The target, a putative transcriptional repressor from Vitreoscilla: MTTAINRAIEIAGSQAKLAKAIGKTKQTVHSYVKGYIQIAPSTALDIENVTGVSAADLVFEPLRKNRK

The starting binder, a 125-residue nanobody: QVQLQESGGGLVQAGGSLRLSCAASGRSFSSIIMGWFRKAPGKEREFVAAIILPYLATYYADSVKGRFAFSRDNAKNTVYLQMNSLKPEDTAVYYCVARRETDDDGDHIFANTYWGQGTQVTVSS

Co-folded model of the target and the binder:
């Protein structure tokens, strides 16, 4: 499964490169990938500005399926 | 906690218009993404539109682009979604959704997504 955060990482080249580009640590980007923390709206916009991946997808992608 | 109060649903004929509103209240925030999802019987929940405040970045599903548009009430943290040229396919319960960022959430460990109660939009042919 390719999540919005993984698409952003692919475009940036690596977790470390994405982290540097958005002013975060590699550990923080890893936590986004694992779902340990959620991506804040301002950070989602920063990721979009660097990678073109939609900030709305970064925040809301898990919510597009039925909830049960 | 953030509380979402939404309104503006109803019954309209195809080609008509409605305006949905969503007001976020509660704890202060440095930024918030607000938007709508919709759920029609027999279909998966679908993203409709979102806006990130204060930056005013807007996002629309392809199915609604050009027909739906955001506006904002600067004084009240209320967003409005103007829905024009409505089609029977737009019939659904529309849920306001929000996620906030606060100065206290620097670690972002438990940033929550908040949902409204839903408002019915019915478009008859």
């Amino acid at each position: 499964m390719t999540t919005a955060i993984n698409r952003a990482i692919e475009i940036a080249g690596s977790q470390a490169k994405l982290a540097k580009a958005i002013g975060k640590t590699k550990q923080t980007v890893h936590s986004y990938v694992k779902g340990y923390i959620q991506i804040a709206p301002s950070t989602a916009l920063d990721i979009e500005n660097v990678t073109g991946v939609s900030a709305a997808d970064l925040v809301f992608e898990p919510l597009r399926k039925n909830r049960k | 906690q953030v509380q979402l109060q939404e309104s503006g649903g109803g019954l309209v004929q195809a080609g008509g218009s409605l305006r949905l509103s969503c007001a976020a209240s509660g704890r202060s925030f440095s930024s918030i993404i607000m938007g709508w999802f919709r759920k029609a019987p027999g279909k998966e929940r679908e993203f409709v539109a979102a806006i990130i405040l204060p930056y005013l970045a807007t996002y629309y599903a392809d199915s609604v682009k050009g027909r739906f548009a955001f506006s904002r009430d600067n004084a009240k943290n209320t967003v409005y979604l103007q829905m024009n040229s409505l089609k029977p396919e737009d019939t659904a319960v529309y849920y306001c959704v929000a996620r906030r960022e606060t100065d206290d959430d620097g670690d972002h460990i438990f940033a929550n997504t908040y949902w409204g109660q839903g408002t019915q939009v019915t478009v008859s042919s």

The site centred on a largely helical, nonpolar patch of the target formed by Pro41, Leu45, Ala55, Ala56, Val59, Phe60 and Leu63, with polar Gln38, Ser42 and Glu48 alongside. At the start, binder Ile33, Phe37, Phe47, Ala50 and Val97 gathered around target Phe60, while binder Tyr59 and Glu101 hydrogen-bonded to target Glu48 and Ser42, respectively. Numbering runs sequentially along each chain and follows no antibody scheme.

All structures and outcomes here are computed predictions, plausible but never measured.

## Design 1: R99I+I109N

When R99I+I109N was introduced into the starting nanobody, predicted binding held steady. In the binder's CDR3 loop, Arg99 had rested against target Gln38 and Val59 and hydrogen-bonded to the Val59 backbone. Isoleucine gave up that bond and lay against Val59 and Phe60, a plausible trade of polar for nonpolar contact. Binder position 109 only grazed the target with either side chain. Neither replacement was kept.

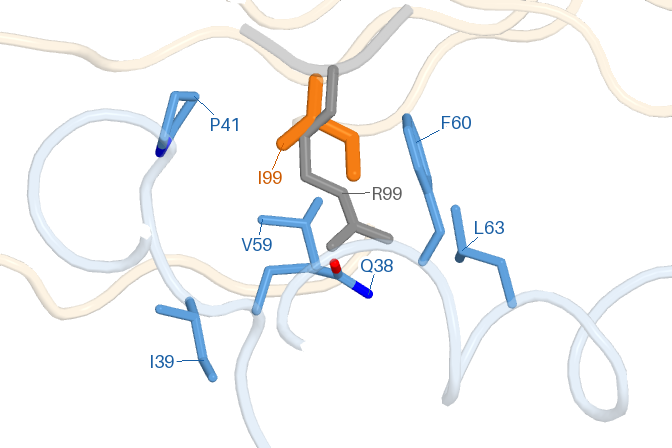
R99I near target Gln38, Val59 and Phe60, with the old side chain gray, the new one orange and target residues blue. Each close-up shows one of several predicted models, with close polar atoms joined by dashes; some don't hold up in repeat predictions, and the text doesn't count them.

## Design 2: H108Q

The H108Q variant was predicted to make little difference. Binder His108, in CDR3, had merely brushed target Ile37 and Gln38, and glutamine did no more with Tyr36 and Gln38. Exchanging polar side chains at such a loose contact probably put little at stake. The starting nanobody remained the running best.

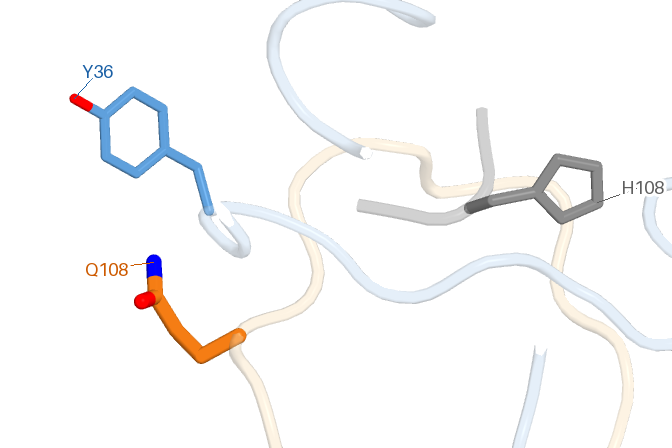
H108Q near target Tyr36, with the old binder laid onto the new pose.

## Design 3: R99G+E101I

In the presence of R99G+E101I, modelled binding appeared diminished, and the pair was dropped. The binder could not be placed reliably, so there were no new contacts to interpret. Neither glycine nor isoleucine could supply the side-chain hydrogen bonds that binder Arg99 and Glu101 had made to target Val59 and Ser42, which may explain the decline.

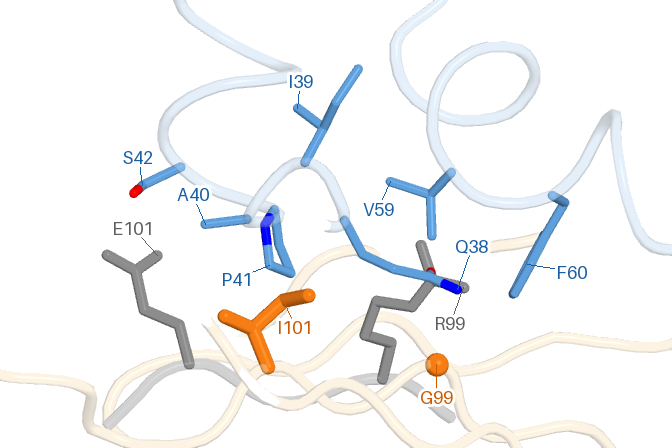
R99G+E101I with target Gln38, Ala40, Ser42 and Val59.

## Design 4: I33A+R99I

For I33A+R99I, the computed verdict was an improved binder, and it became the running best. Binder Ile33, in CDR1, had touched target Pro41, Val59 and Phe60, whereas alanine reached only Pro41. Binder Ile99 exchanged arginine's contacts with target Gln38 and Val59 for packing against Pro41 and Phe60. The pose shifted, bringing binder Ile32 onto target Pro41 and binder Ile52 onto target Ala55 and Phe60.

A smaller residue at 33 may have let its nonpolar neighbours settle onto the patch. Since R99I had been neutral in a different pairing and neither replacement was tried alone, the credit stayed with the pair.

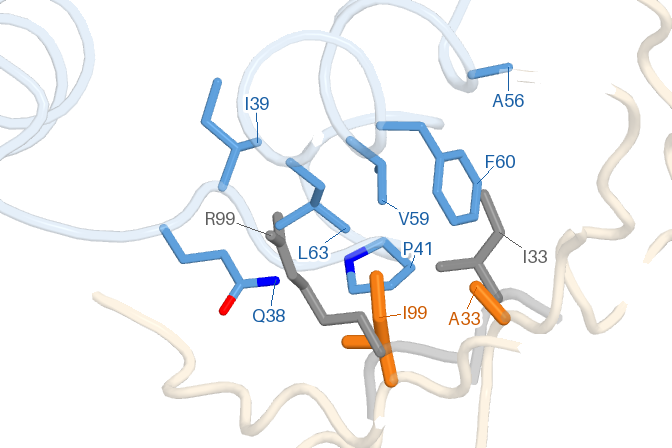
I33A+R99I beside target Pro41, Val59 and Phe60.

## Design 5: P54H

When P54H was introduced into the running best, predicted binding stayed about level. Binder Pro54, in CDR2, had skimmed target Leu45, and histidine found no lasting contact, suggesting a peripheral position. The replacement was not kept.

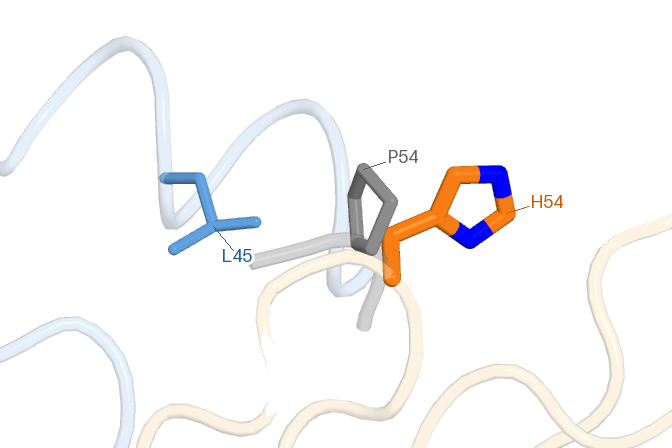
P54H near target Leu45.

## Design 6: E101T+D107T

The E101T+D107T variant was predicted to be detrimental and was set aside. In the running best, binder Glu101 lay against target Ala40 and Pro41 and hydrogen-bonded to both the side chain and backbone of Ser42. Binder Asp107, also in CDR3, bonded to target Thr25 and Thr28 and, through its own backbone, to Lys24. Thr101 kept only the Ala40 contact, and Thr107 had no stable partner. Carboxylates readily accept hydrogen bonds from hydroxyls and backbone amides, so either loss could have mattered.

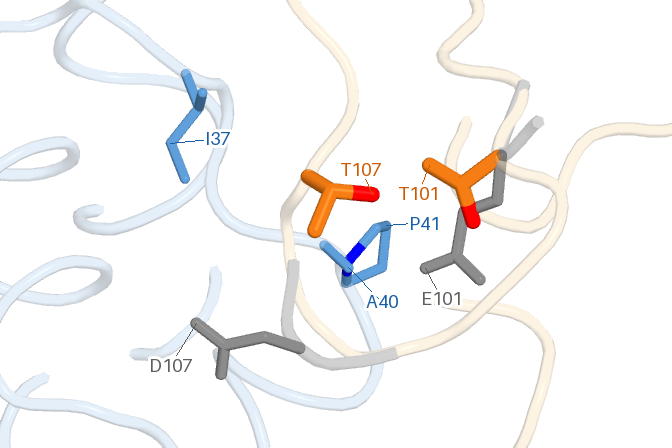
E101T+D107T with target Ile37, Ala40 and Pro41, the old binder overlaid on the new pose.

## Design 7: I32L+I52A

With I32L+I52A present, modelled binding appeared weaker. Binder Leu32 lost isoleucine's contact with target Pro41, despite being the same size. In CDR2, Ile52 had met target Leu45, Ala55 and Phe60, while alanine scarcely reached Leu45. Poorer coverage of the nonpolar patch was the likely cost, and both isoleucines stayed.

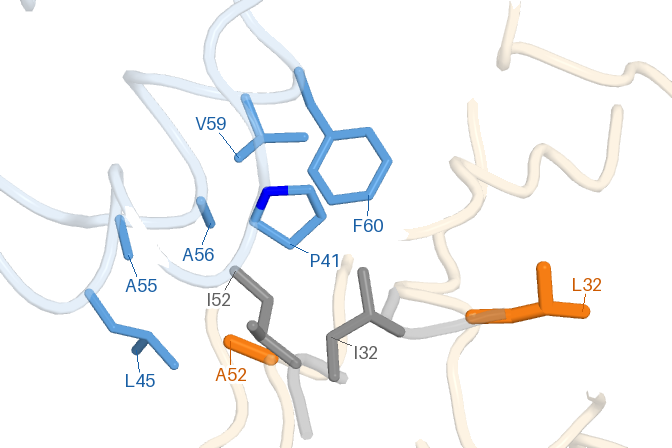
I32L+I52A facing target Pro41, Leu45, Ala55 and Phe60.

## Design 8: L53W+E101Y

For L53W+E101Y, the computed verdict was a greatly impaired binder, and the pair was discarded. Binder Tyr101 lay against target Gln38, Ala40 and Pro41 but lacked glutamate's bonds to Ser42. Binder Trp53, like the leucine before it, made only a glancing contact, and binder Ile32 and Ala33 came away from target Pro41. The added bulk apparently could not repay these losses.

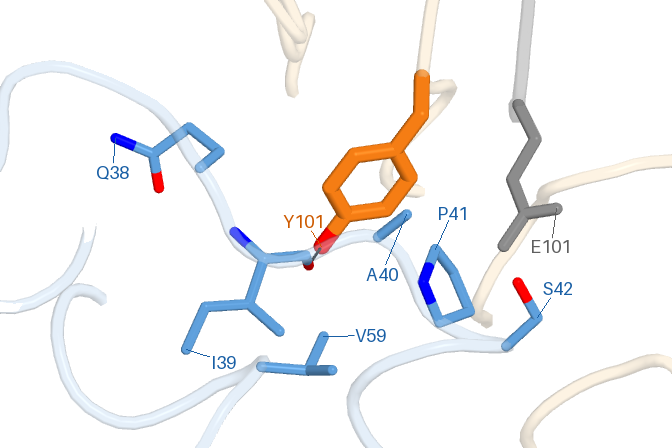
E101Y beside target Gln38, Ala40, Pro41 and Ser42.

## Design 9: T113V

When T113V was introduced, predicted binding declined. Binder Thr113, in CDR3, had hydrogen-bonded to target Gln38 and touched Leu63. Valine, similar in shape but with a methyl in place of the hydroxyl, touched both and could not make the bond. That pointed to a useful hydroxyl, although binder His108 also lost its hydrogen bond and packing with target Tyr32. Threonine was retained.

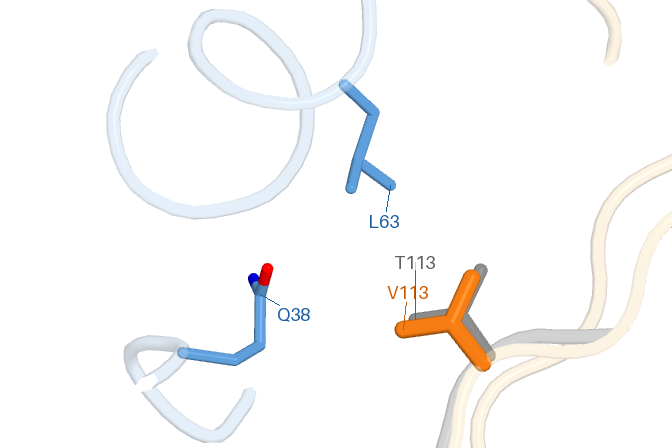
T113V with target Gln38 and Leu63.

## Design 10: L53V+D107T

The L53V+D107T variant came out as detrimental in the prediction and was not kept. Binder Val53 lost only a faint contact with target Leu45. Binder Thr107 replaced aspartate's network at target Lys24, Thr25 and Thr28 with a backbone-to-backbone bond to Gln38. That network was probably the larger loss, and a new salt bridge from binder Asp105 to target Lys24 did not rescue the design.

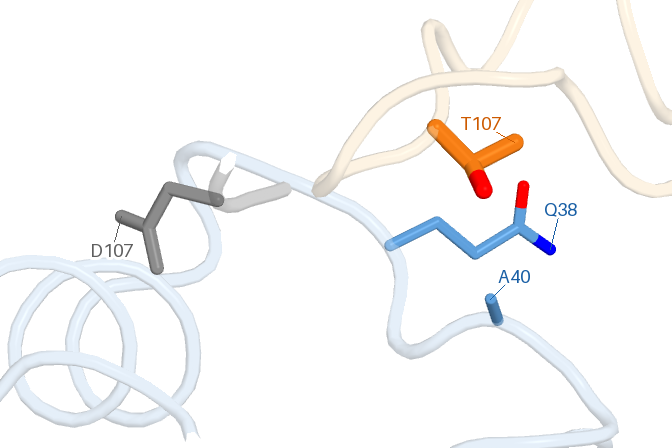
D107T near target Gln38 and Ala40, with the old binder laid onto the new pose.

## Design 11: A33V+D107P

In the presence of A33V+D107P, modelled binding appeared sharply diminished. Binder Val33 kept target Pro41 and added Phe60, but binder Pro107 only brushed target Tyr36, and the pose moved. Proline lacks both the carboxylate and a backbone amide hydrogen, and it constrains loop shape. The lost Asp107 bonds, renewed bulk at 33, or both could have been responsible. Neither replacement was carried forward.

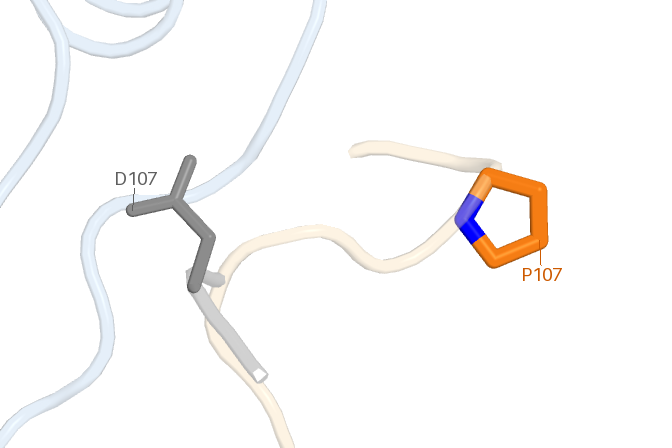
D107P with the old binder overlaid on the new pose and no target residue close enough to draw.

## Design 12: E101G+A111P

For E101G+A111P, the predicted verdict was an impaired binder, leaving the running best unchanged. In CDR3, Pro111 added target Gln38 to alanine's contact with Ala40. Binder Gly101, however, lost all of glutamate's contacts, and binder Asp107 lost bonds to target Lys24 and the Thr25 backbone. These losses probably outweighed any benefit from the packing.

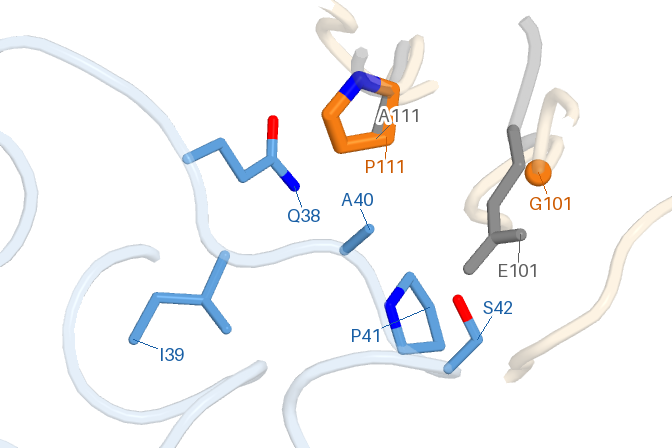
E101G+A111P beside target Gln38, Ala40, Pro41 and Ser42.

## Design 13: A111V

When A111V was introduced alone, predicted binding improved, giving a new running best. Binder Val111 kept the contact with target Ala40 and also reached Gln38, suggesting that its extra methyl groups filled available space. Proline had reached the same residues, but its effect could not be separated from that of E101G. Binder His108 lost its contacts with target Tyr32, and binder Thr113 left target Leu63, so those interactions seemed dispensable.

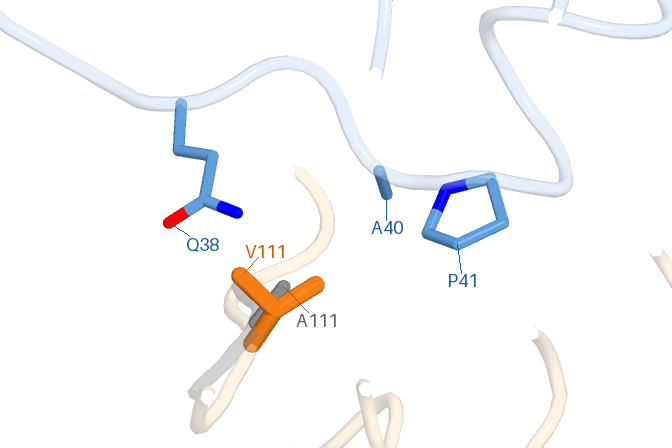
A111V beside target Gln38, Ala40 and Pro41.

## Design 14: I52F+I109N

The I52F+I109N variant was computed to be inconsequential and was not adopted. Binder Ile52 by then touched target Leu45 and Ala55, and phenylalanine extended this to Pro41, Ala56, Val59 and Phe60. Meanwhile, binder Asn109 only grazed target Ala40, where isoleucine had packed. A gain and a loss may have cancelled, though this pair could not establish that.

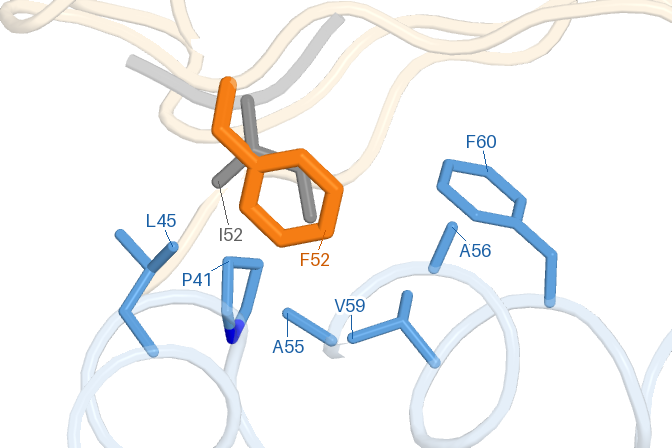
I52F among target Pro41, Leu45, Ala55, Ala56, Val59 and Phe60.

## Design 15: I32A+I52F

With I32A+I52F present, modelled binding appeared enhanced, and both replacements entered the running best. Binder Phe52 again spread across the nonpolar patch, this time with Ile109 intact. Binder Ala32 still touched target Pro41, and binder Tyr59 regained packing against target Glu48. A broad aromatic ring plausibly suited this surface, but trimming position 32 could also have supplied or enabled the gain.

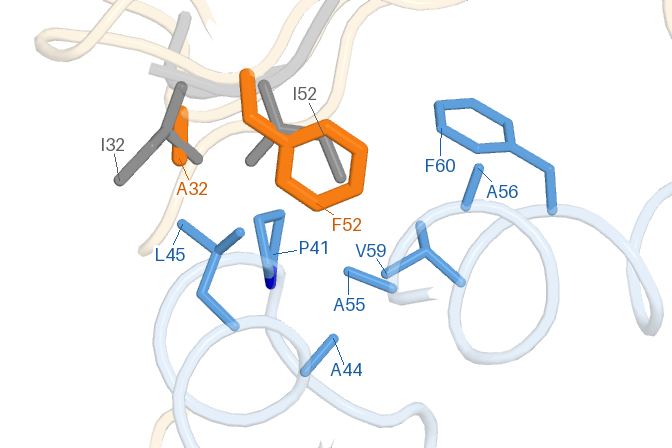
I32A+I52F with target Pro41, Leu45, Ala55, Val59 and Phe60.

## Design 16: L56G+D104Y

For L56G+D104Y, the computed verdict was an equivalent binder. Binder position 56, in CDR2, had no persistent target contact before or after. In CDR3, Tyr104 just reached target Lys24, where aspartate had held nothing. Both seemed to lie outside the working interface, and neither replacement was kept.

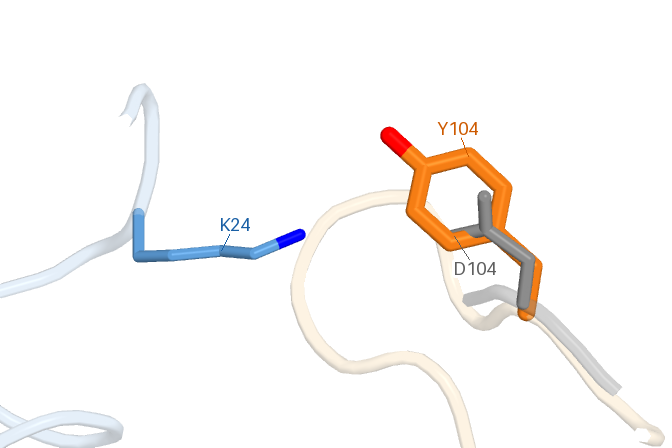
D104Y near target Lys24.

## Design 17: F29S

When F29S was introduced, predicted binding held steady. Neither side chain at this CDR1 position engaged the target, which probably explained why so large a chemical change mattered so little. Phe29 stayed.

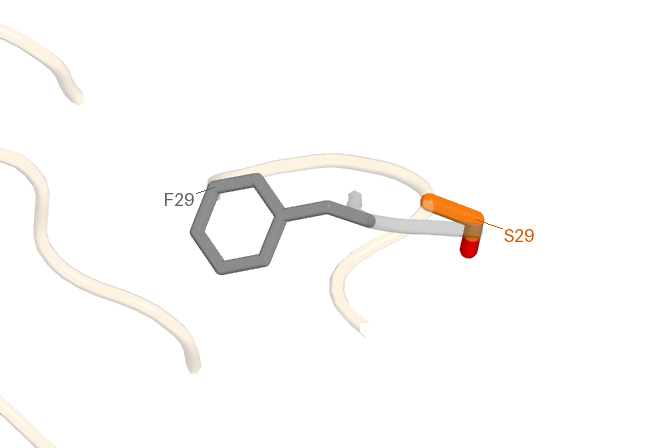
F29S, with no target residue close enough to draw.

## Design 18: A33N+Y59S

The A33N+Y59S variant was predicted to be strongly detrimental and was rejected. Binder Ala33 had been touching target Pro41 and Phe60. Asparagine kept only Pro41 and put a polar amide beside a nonpolar surface. In CDR2, Ser59 lost tyrosine's hydrogen bond and packing with target Glu48 and hardly reached Ala56, presumably because it was too short. Either change could have driven the decline.

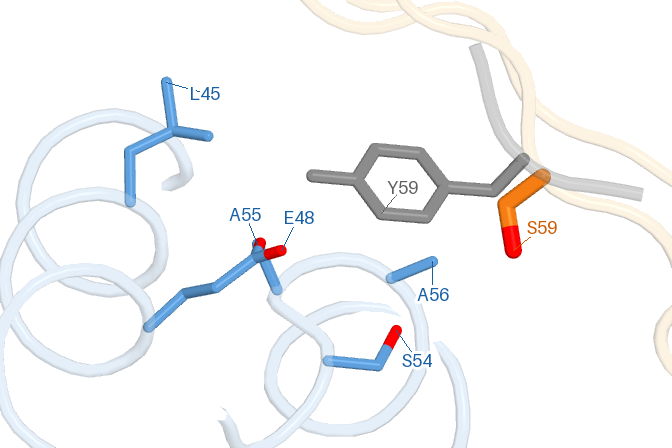
Y59S near target Glu48, Ala55 and Ala56.

## The overall best and what the target wants

Design 15 was the overall best, carrying I32A+I33A+I52F+R99I+A111V. It was predicted to bind far better than the start, with a confidently modelled interface.

Its sequence: QVQLQESGGGLVQAGGSLRLSCAASGRSFSSAAMGWFRKAPGKEREFVAAIFLPYLATYYADSVKGRFAFSRDNAKNTVYLQMNSLKPEDTAVYYCVAIRETDDDGDHIFVNTYWGQGTQVTVSS

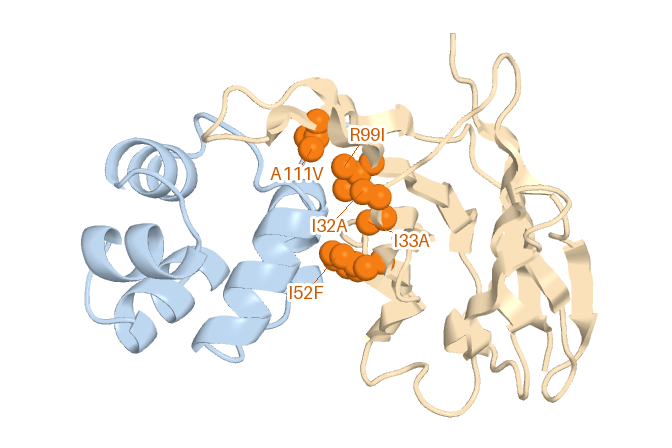
The whole final complex, with the target pale blue, the binder pale orange and side chains that differ from the start as orange spheres.

The predictions favored close nonpolar coverage of the target patch around Pro41 and Phe60. The best combination placed small alanines at binder positions 32 and 33, an aromatic ring at 52 and isoleucine at 99, alongside the unchanged Phe37, Phe47, Ala50 and Val97. Valine was preferred to alanine at binder position 111, against target Gln38 and Ala40.

Around that core, they favored keeping specific hydrogen-bonding groups on the binder: the Glu101 carboxylate for target Ser42, the Asp107 carboxylate for target Thr25 and Thr28, the Thr113 hydroxyl for target Gln38, and the long reach of Tyr59 for target Glu48. Of these, only Thr113 was tested alone.

The predictions argued against trading those bonds for extra packing and, on the evidence of paired replacements, against shrinking position 52 or putting a larger or polar residue at 33. Replacements at binder positions 29, 54, 56 and 104, which had little or no target contact, offered no expected gain.